# Fitting a nanobody to a RelE/ParE family toxin

How can a binder cover a patch of oily side chains while also satisfying the charges around it? That is the problem at this largely helical site on a type II toxin-antitoxin system RelE/ParE family toxin, where aromatic and aliphatic residues lie close to acidic and basic ones.

Target sequence: MRVFKTKWFTKAAKSHAIKDSELCQAIEAVTQGKADDLGGGVYKKRLNQNRDRAIILAKGGVNWFYTFLYAKQDMANIDDRELAGFRELAKHYANLADEKITALIKRKELVEICHDCKK

Starting nanobody (VHH): EVQLLESGGGEVQPGGSLRLSCAASGFDFEFYQMSWYRQAPGKQREWVSTITIDGNTKYAESVKGRFTISRDNAKNTLYLQMSSLRAEDTAVYYCARRAPSSTGGRFGWSVDVWGQGTLVTVKP

This is the structural model for those sequences.
């Protein structure tokens, strides 16, 4: 299992003071069904003592991408157009070849995390 | 540095055709929705067309059937094929990158980078 942050998420997580250790613990909870499954490989997970929400994209439980972070009070519900956009990203990420993922990491468009959590 | 550079504008007679290009650099083009906007003299900038990450297209009613948006991710280039041009199509055309955002507390694909524009003039 590999876990990534997009650069959009990385910037937001710094602003919200969310550490990678919390992101890594959250993925285990998501795999156990402790997240909102929005369909199409899109998940919503509570973070930061329920202050924040993360949008997580997954392909068959193998690759997990943290893509969007927002404060609970800023967004009550995801509408159909927003959800369609997230599902489109999930489909695109599901089709990435390993060499493309490596290139995105080199360009800092993705950051791989949770290396040490896989002991 | 992130850049969008439009080209292909010029003068054309009514009924004519032009192809606009937008060269993107400094980012991974395939991860963004892309749009064309235009601004006629004395008017507000208006949306023309959007192409999604998966290549789905949407058009303003005023250009449907006449304009075709496309993208070539291998060349990091956005295109607008314009045909059956009319006097009201005269404007500066802008390439725009759309990124995930929470502007106003809502997720959306919001423009975060604008090109400098290319002028299209339709003359009698």
């Amino acid at each position: 299992m590999r876990v990534f942050k997009t650069k959009w998420f990385t910037k937001a997580a710094k602003s919200h003071a969310i550490k990678d250790s919390e992101l890594c613990q959250a993925i285990e909870a998501v795999t156990q069904g402790k997240a909102d499954d929005l369909g199409g490989g899109v998940y919503k997970k509570r973070l930061n003592q329920n202050r924040d929400r993360a949008i997580i994209l997954a392909k068959g439980g193998v690759n997990w991408f943290y893509t969007f972070l927002y404060a609970k009070q800023d967004m009550a519900n995801i509408d159909d157009r927003e959800l369609a956009g997230f599902r489109e990203l999930a489909k695109h990420y599901a089709n990435l070849a390993d060499e493309k993922i490596t290139a995105l990491i080199k360009r800092k468009e993705l950051v791989e995390i949770c290396h040490d959590c896989k002991k | 540095e992130v850049q969008l550079l439009e080209s292909g504008g010029g003068e054309v007679q009514p009924g004519g055709s032009l192809r606009l290009s937008c060269a993107a650099s400094g980012f991974d083009f395939e991860f963004y929705q892309m749009s064309w906007y235009r601004q006629a003299p004395g008017k507000q900038r208006e949306w023309v067309s959007t192409i999604t990450i998966d290549g789905n297209t949407k058009y303003a009613e005023s250009v449907k059937g006449r304009f075709t948006i496309s993208r070539d991710n291998a060349k990091n280039t956005l295109y607008l094929q314009m045909s059956s041009l009319r006097a009201e199509d005269t404007a500066v055309y802008y390439c725009a990158r759309r990124a995930p955002s929470s502007t106003g507390g809502r997720f959306g694909w919001s423009v975060d980078v604008w090109g400098q524009g290319t002028l299209v003039t339709v003359k009698p």

All structures and binding effects here are computed predictions, not laboratory measurements. Residues are numbered sequentially along each chain, not by an antibody scheme. Every mutation is in the binder, and each variant is built on and compared with the template, the best design so far.

## 1. T52R, I53R and S102Y

Pick the word for predicted binding with T52R and I53R in CDR2 and S102Y in CDR3: stronger or weaker?

Result: Weaker, so the template stays. In the template, T52 hydrogen-bonds to target E88, I53 rests against target L89 and H92, and S102 touches target F68. The variant cannot be placed reliably on the target, so its contacts are unknown and no single mutation takes the blame.

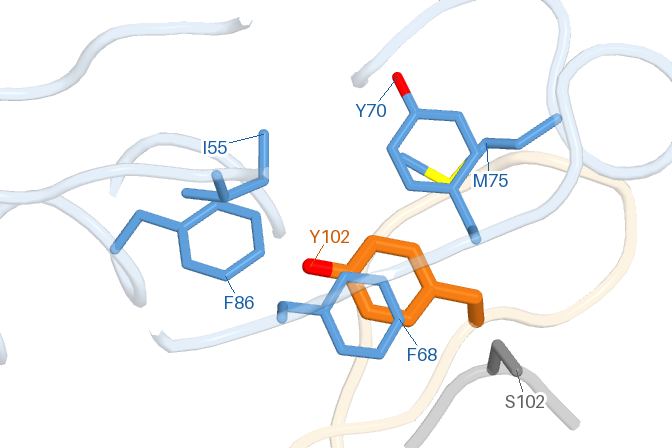
S102Y is laid onto the earlier pose near target F68, Y70 and M75, with the old side chain gray, the new one orange and target residues blue. The close-ups each come from a single predicted structure, whose polar contacts are dashed; the text counts only contacts that most of the models share.

## 2. A99G

How does A99G, in CDR3, look for binding?

Result: Unremarkable, with predicted binding about unchanged. Neither alanine nor glycine makes a lasting target contact here, which may be why the methyl group is dispensable. Binder F107 loses touch with target M75 at no evident cost. The template keeps A99.

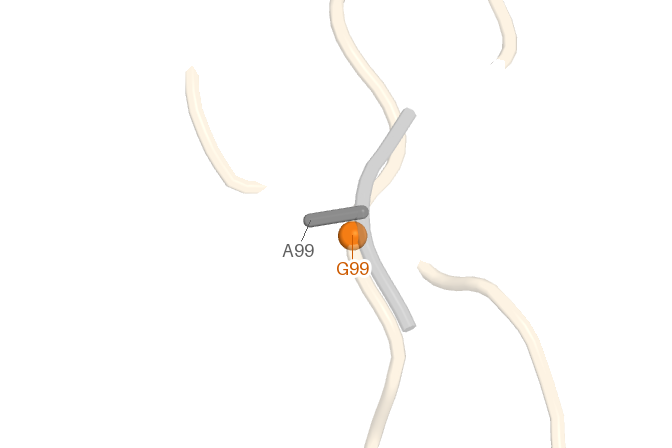
A99G is shown with no target residue near enough to draw.

## 3. W109K

Does W109K, in CDR3, damage the interface?

Result: No, predicted binding holds. Tryptophan lies against target L89, whereas lysine forms a salt bridge with target D79 but also approaches the positive target R81. The attraction may roughly offset the repulsion and lost packing. W109 stays.

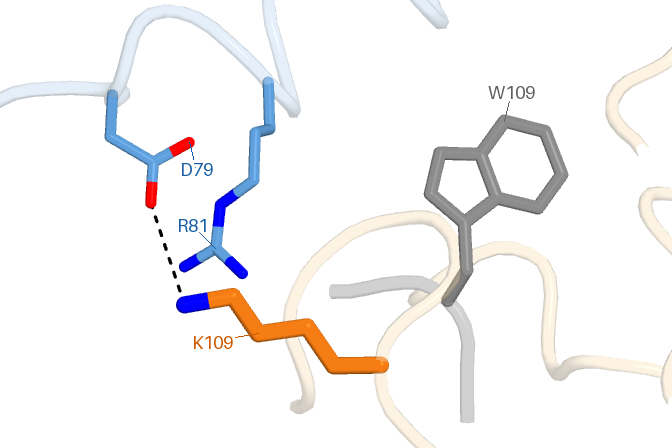
W109K appears beside target D79 and R81, with the old binder laid onto the new pose.

## 4. F31I

True or false: with F31I in CDR1, the variant is predicted to bind less tightly than the template.

Result: False; it is predicted to bind more tightly and becomes the template. Phenylalanine touches target H92, Y93, L96 and L104, while isoleucine keeps only H92. Meanwhile, the backbone of binder I53 gains a hydrogen bond to target E88. A smaller side chain may let the neighboring loop settle better, outweighing its own lost contacts.

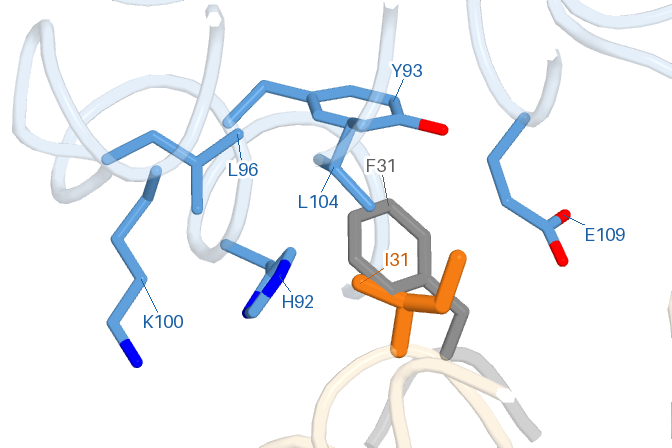
F31I is shown with target H92, Y93, L96 and L104.

## 5. D54Y

Is the variant with D54Y in CDR2 worse at binding than the template?

Result: No, it is predicted to be about equivalent. Aspartate sits against target E88, acid beside acid. Tyrosine removes that repulsion, touches target E88 and K91, and adds hydrogen bonds involving target E88 and H92. However, binder D28 loses its salt bridge to target R107, possibly cancelling the gain. D54Y is not kept.

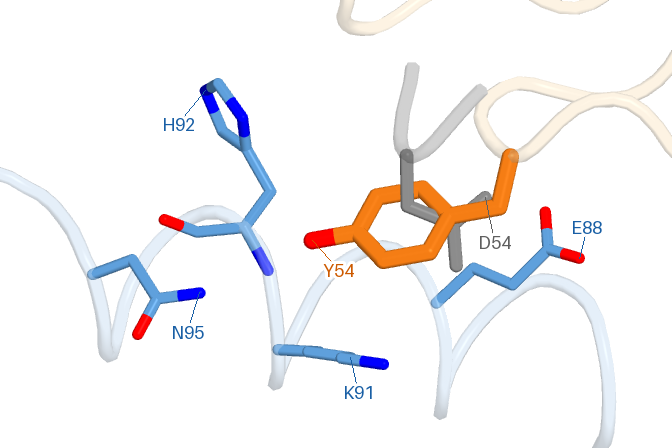
D54Y is shown with target E88, K91 and H92.

## 6. P100F

Which word fits predicted binding after P100F in CDR3: stronger or weaker?

Result: Stronger, and P100F joins F31I in the template. Proline touches target W8, while phenylalanine reaches target F68, E82, G85, F86 and L89. The pose shifts, bringing binder W109 against target E88 and taking binder S102 off target F68. The ring plausibly helps by covering a broad, mostly nonpolar patch.

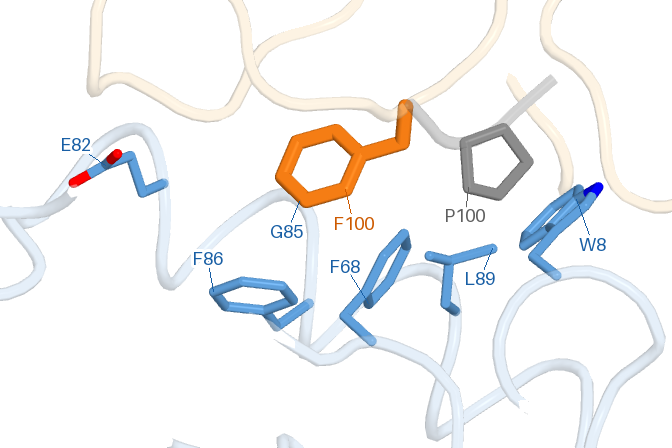
P100F is shown with target W8, F68, F86 and L89.

## 7. E30D, I53P and F100P

How do E30D, I53P and F100P, one in each CDR, look for binding?

Result: Poor; predicted binding deteriorates sharply, and the template stays. Binder D30 preserves the salt bridge to target K100. In a shifted pose, binder P100 meets target W8, F68 and F86. Binder P53 loses isoleucine's packing against target L89 and H92 and its backbone hydrogen bond to target E88. Proline lacks a backbone NH, making I53P a reasonable suspect, though it is not tested alone.

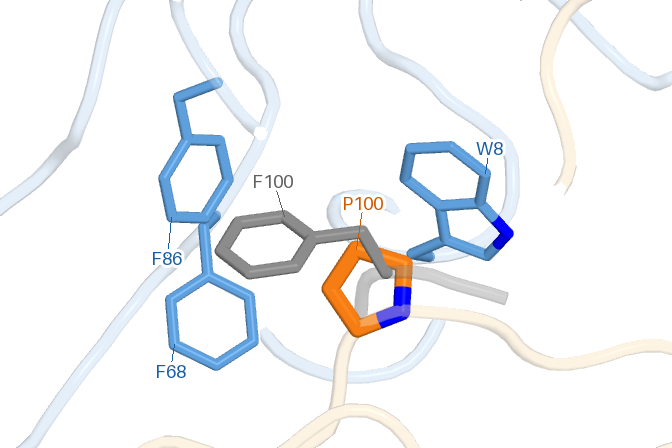
F100P appears with target W8, F68 and F86, the old binder laid onto the new pose.

## 8. F100L

Can you tell whether F100L harms the interface?

Result: Yes, predicted binding suffers greatly, so F100 stays. Leucine still reaches target F68, G85, F86 and L89, losing only E82. That small difference hardly explains so large a drop, although a flat ring may fill this space better than a branched chain.

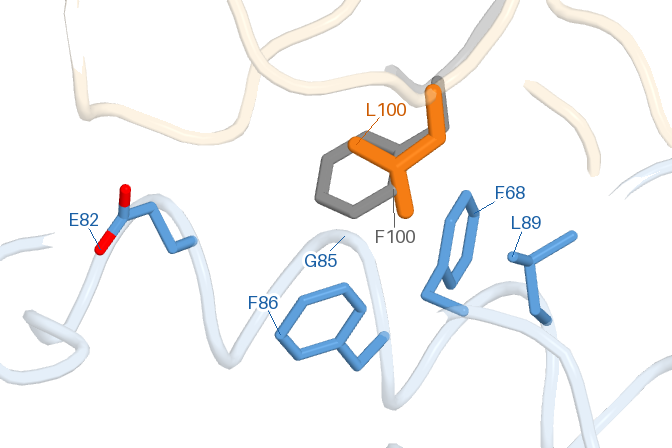
F100L is shown with target F68, E82, F86 and L89.

## 9. I53L, S102F and F107L

True or false: combining I53L in CDR2 with S102F and F107L in CDR3 loosens binding.

Result: True, predicted binding is far weaker, and none is kept. Binder L53 retains isoleucine's contacts, and F102 reaches target F68 and Y70 where serine has no steady partner. Binder L107 loses target M75 but keeps phenylalanine's other neighbors. Added hydrophobic contact evidently does not ensure a better fit, and the contacts single out no culprit.

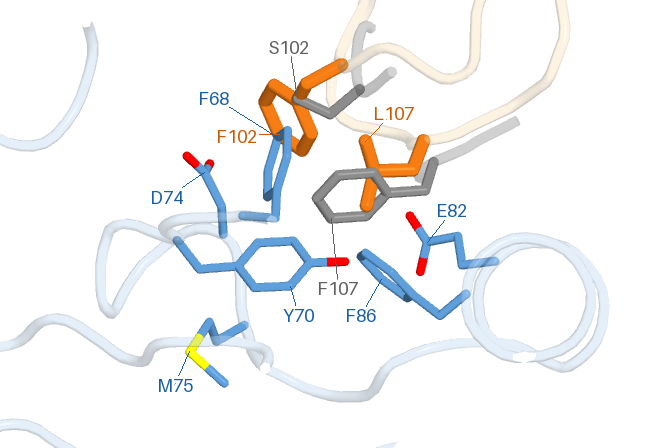
F107L and S102F are shown with target F68, Y70, M75 and F86.

## 10. I53Y

Is the I53Y variant worse at binding than the template?

Result: Yes, it is predicted to be far worse. Tyrosine lies against target H92 and N95, giving up isoleucine's contact with target L89 and its backbone hydrogen bond to target E88. The ring may be too bulky to seat CDR2 against this helix. I53 stays.

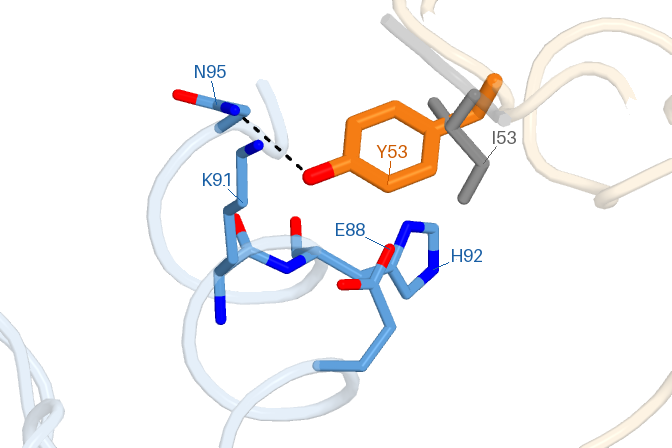
I53Y appears with target E88, H92 and N95, the old binder laid onto the new pose.

## 11. F27E, F100I and F107Y

Choose the word for predicted binding with F27E in CDR1 and F100I and F107Y in CDR3: stronger or weaker?

Result: Much weaker, and the template stays. In the template, F27 has no stable target contact, while F100 and F107 both press against target F68 and F86. No dependable pose emerges for the variant, so contacts cannot apportion the loss.

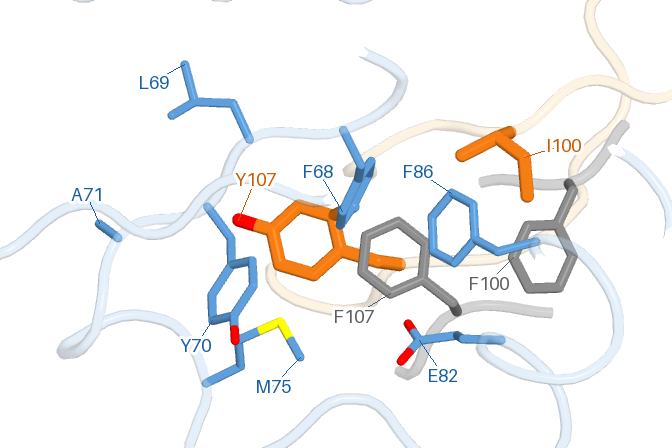
F107Y and F100I are shown with target F68, Y70, M75 and F86.

## 12. F107V

How does F107V alone look for binding?

Result: Poor; predicted binding falls steeply. Phenylalanine spans target F68, Y70, M75, E82 and F86. Valine keeps the backbone hydrogen bond to target E82 but no longer reaches Y70 or M75, suggesting that it leaves this hydrophobic region underfilled. F107 stays.

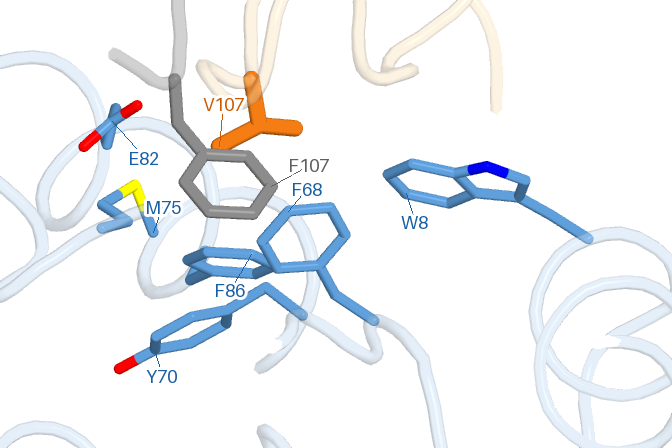
F107V is shown with target F68, Y70, M75, E82 and F86.

## 13. F107M

Would F107M damage the interface?

Result: Yes, binding is expected to suffer badly, and the template is unchanged. Methionine preserves the backbone hydrogen bond but packs against only target F68 and F86, and binder W109 loses target L89. Hydrophobicity alone seems insufficient here: the breadth and rigidity of the ring probably matter too.

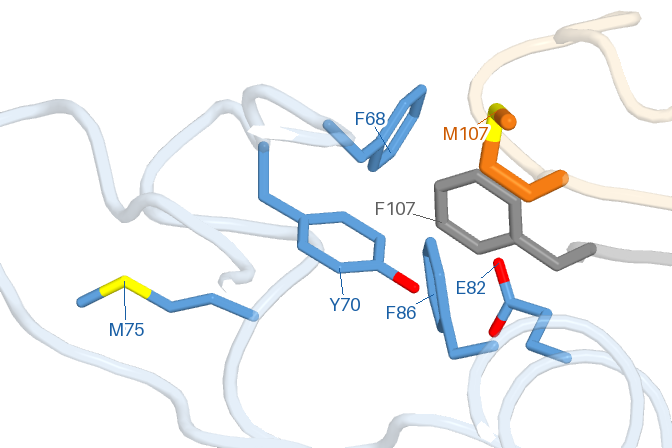
F107M is shown with target F68, Y70, M75 and F86.

## 14. R106T

True or false: with R106T in CDR3, the variant binds less tightly than the template.

Result: True, according to the prediction. Arginine forms salt bridges with target D79 and E82 and a hydrogen bond to the backbone of target N77. Threonine merely rests against E82. A short, neutral side chain probably serves this acidic patch less well, and R106 stays.

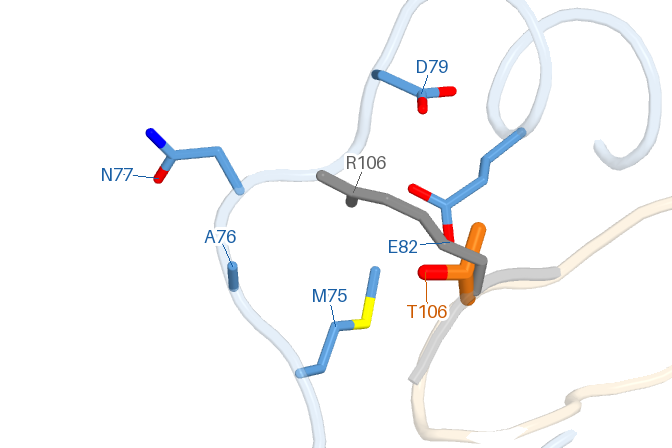
R106T is shown with target N77, D79 and E82.

## 15. E30D, D54L and F100P

Is the variant carrying E30D, D54L and F100P worse at binding than the template?

Result: No, it is predicted to be better, and all three mutations enter the template. Binder D30 trades target K100 for H92. Binder L54 gives up aspartate's salt bridge to target K91, but packs against target E88 and K91 and makes a backbone hydrogen bond to E88. Binder P100 meets target W8, F68 and F86. As the pose shifts, binder I31 reaches target L89, and binder Y32 and T52 gain hydrogen bonds to target W8 and E88, respectively.

Variant 7 shares E30D and F100P, so the contrast between them lies in keeping I53, gaining L54, or both. Reversing the once helpful P100F can evidently be part of a better combination.

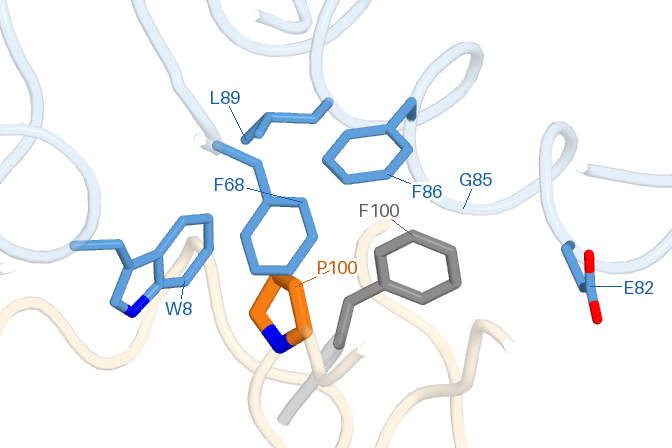
F100P is shown with target W8, F68, F86 and L89.

## 16. I53Y

On this template, which word fits predicted binding after I53Y: stronger or weaker?

Result: Much weaker, so I53 stays. Tyrosine now touches target E88, L89 and H92, but again loses the backbone hydrogen bond to E88. Binder I31 also parts from target W8 and L89. On both templates, the extra bulk appears to unseat the loop.

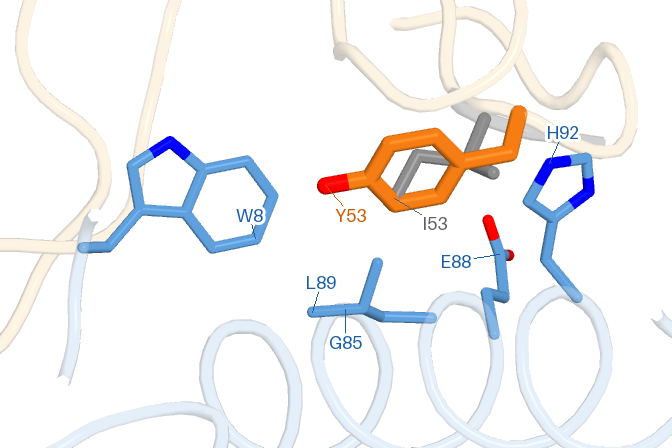
I53Y is shown with target E88, L89 and H92.

## 17. I31F, L54S and S102F

How do I31F, L54S and S102F, one in each CDR, look for binding?

Result: Poor; modelled binding deteriorates greatly, and none is kept. Binder F31 exchanges target W8 and L89 for H92 and L104. Binder S54 adds a hydrogen bond to target E88 but loses K91, and binder F102 exchanges target F68 for Y70. Variant 4 casts suspicion on F31, although any of the three may contribute.

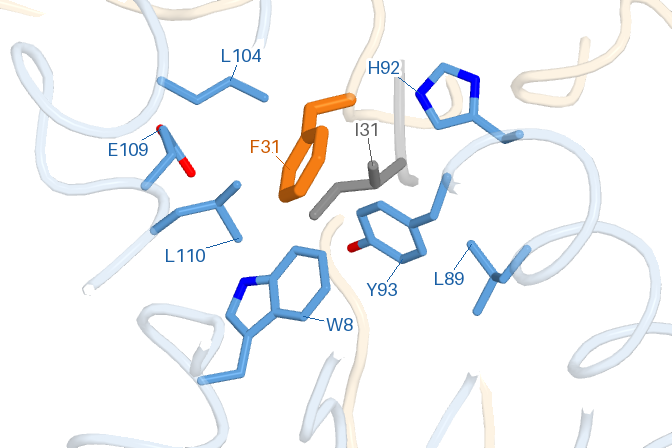
I31F is shown with target W8, L89, H92, Y93 and L104.

## 18. I31M

Can you say whether I31M hurts the interface?

Result: Yes, predicted binding suffers severely, and I31 stays. Like phenylalanine, methionine touches target H92, Y93 and L104 instead of W8, L89 and Y93. New salt bridges from binder D28 to target K100 and R107 do not compensate. Compact, β-branched isoleucine seems to seat CDR1 better than either longer side chain.

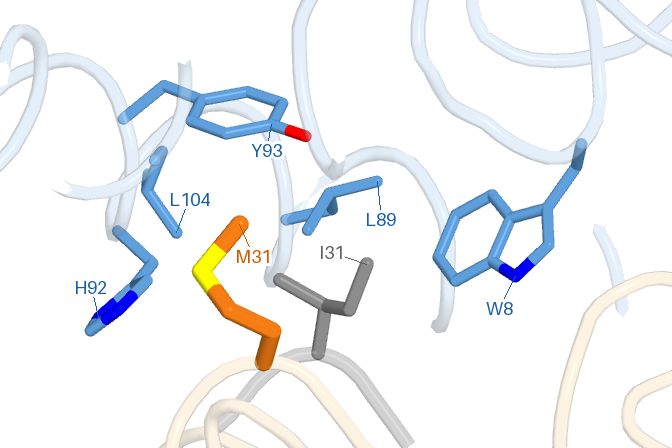
I31M is shown with target W8, L89, H92, Y93 and L104.

## What this target wants

The best design is variant 15, which is predicted to bind far better than the start, with a confidently modelled interface. Its net mutations are E30D, F31I and D54L.

Final sequence: EVQLLESGGGEVQPGGSLRLSCAASGFDFDIYQMSWYRQAPGKQREWVSTITILGNTKYAESVKGRFTISRDNAKNTLYLQMSSLRAEDTAVYYCARRAPSSTGGRFGWSVDVWGQGTLVTVKP

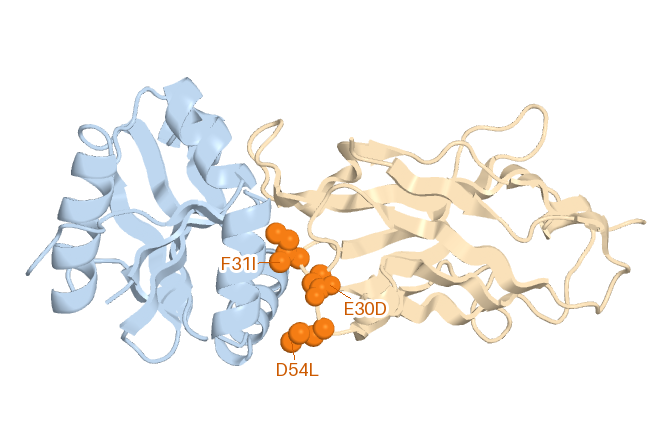
The final complex shows the target in pale blue and the binder in pale orange, with side chains that differ from the start as orange spheres.

In CDR3, the predictions favor phenylalanine at 107, covering target F68, M75 and F86. They prefer arginine to threonine at 106, although its salt bridges are not among the final design's contacts. Position 100 covers target F68 and F86 with either phenylalanine or proline, depending on the accompanying mutations.

In CDR1 and CDR2, they favor isoleucine at both 31 and 53, beside target L89. In the best design, binder Y32 engages target W8, while binder T52, N56 and the backbone of 53 and 54 surround target E88 with hydrogen bonds. Aspartate at 30 and leucine at 54 are supported only in combination.

The predictions argue against longer side chains at 31, tyrosine at 53, leucine in place of phenylalanine at 100, and smaller, nonaromatic residues at 107. Overall, they favor side chains whose shape lets the loops sit well together over those that simply touch more of the target.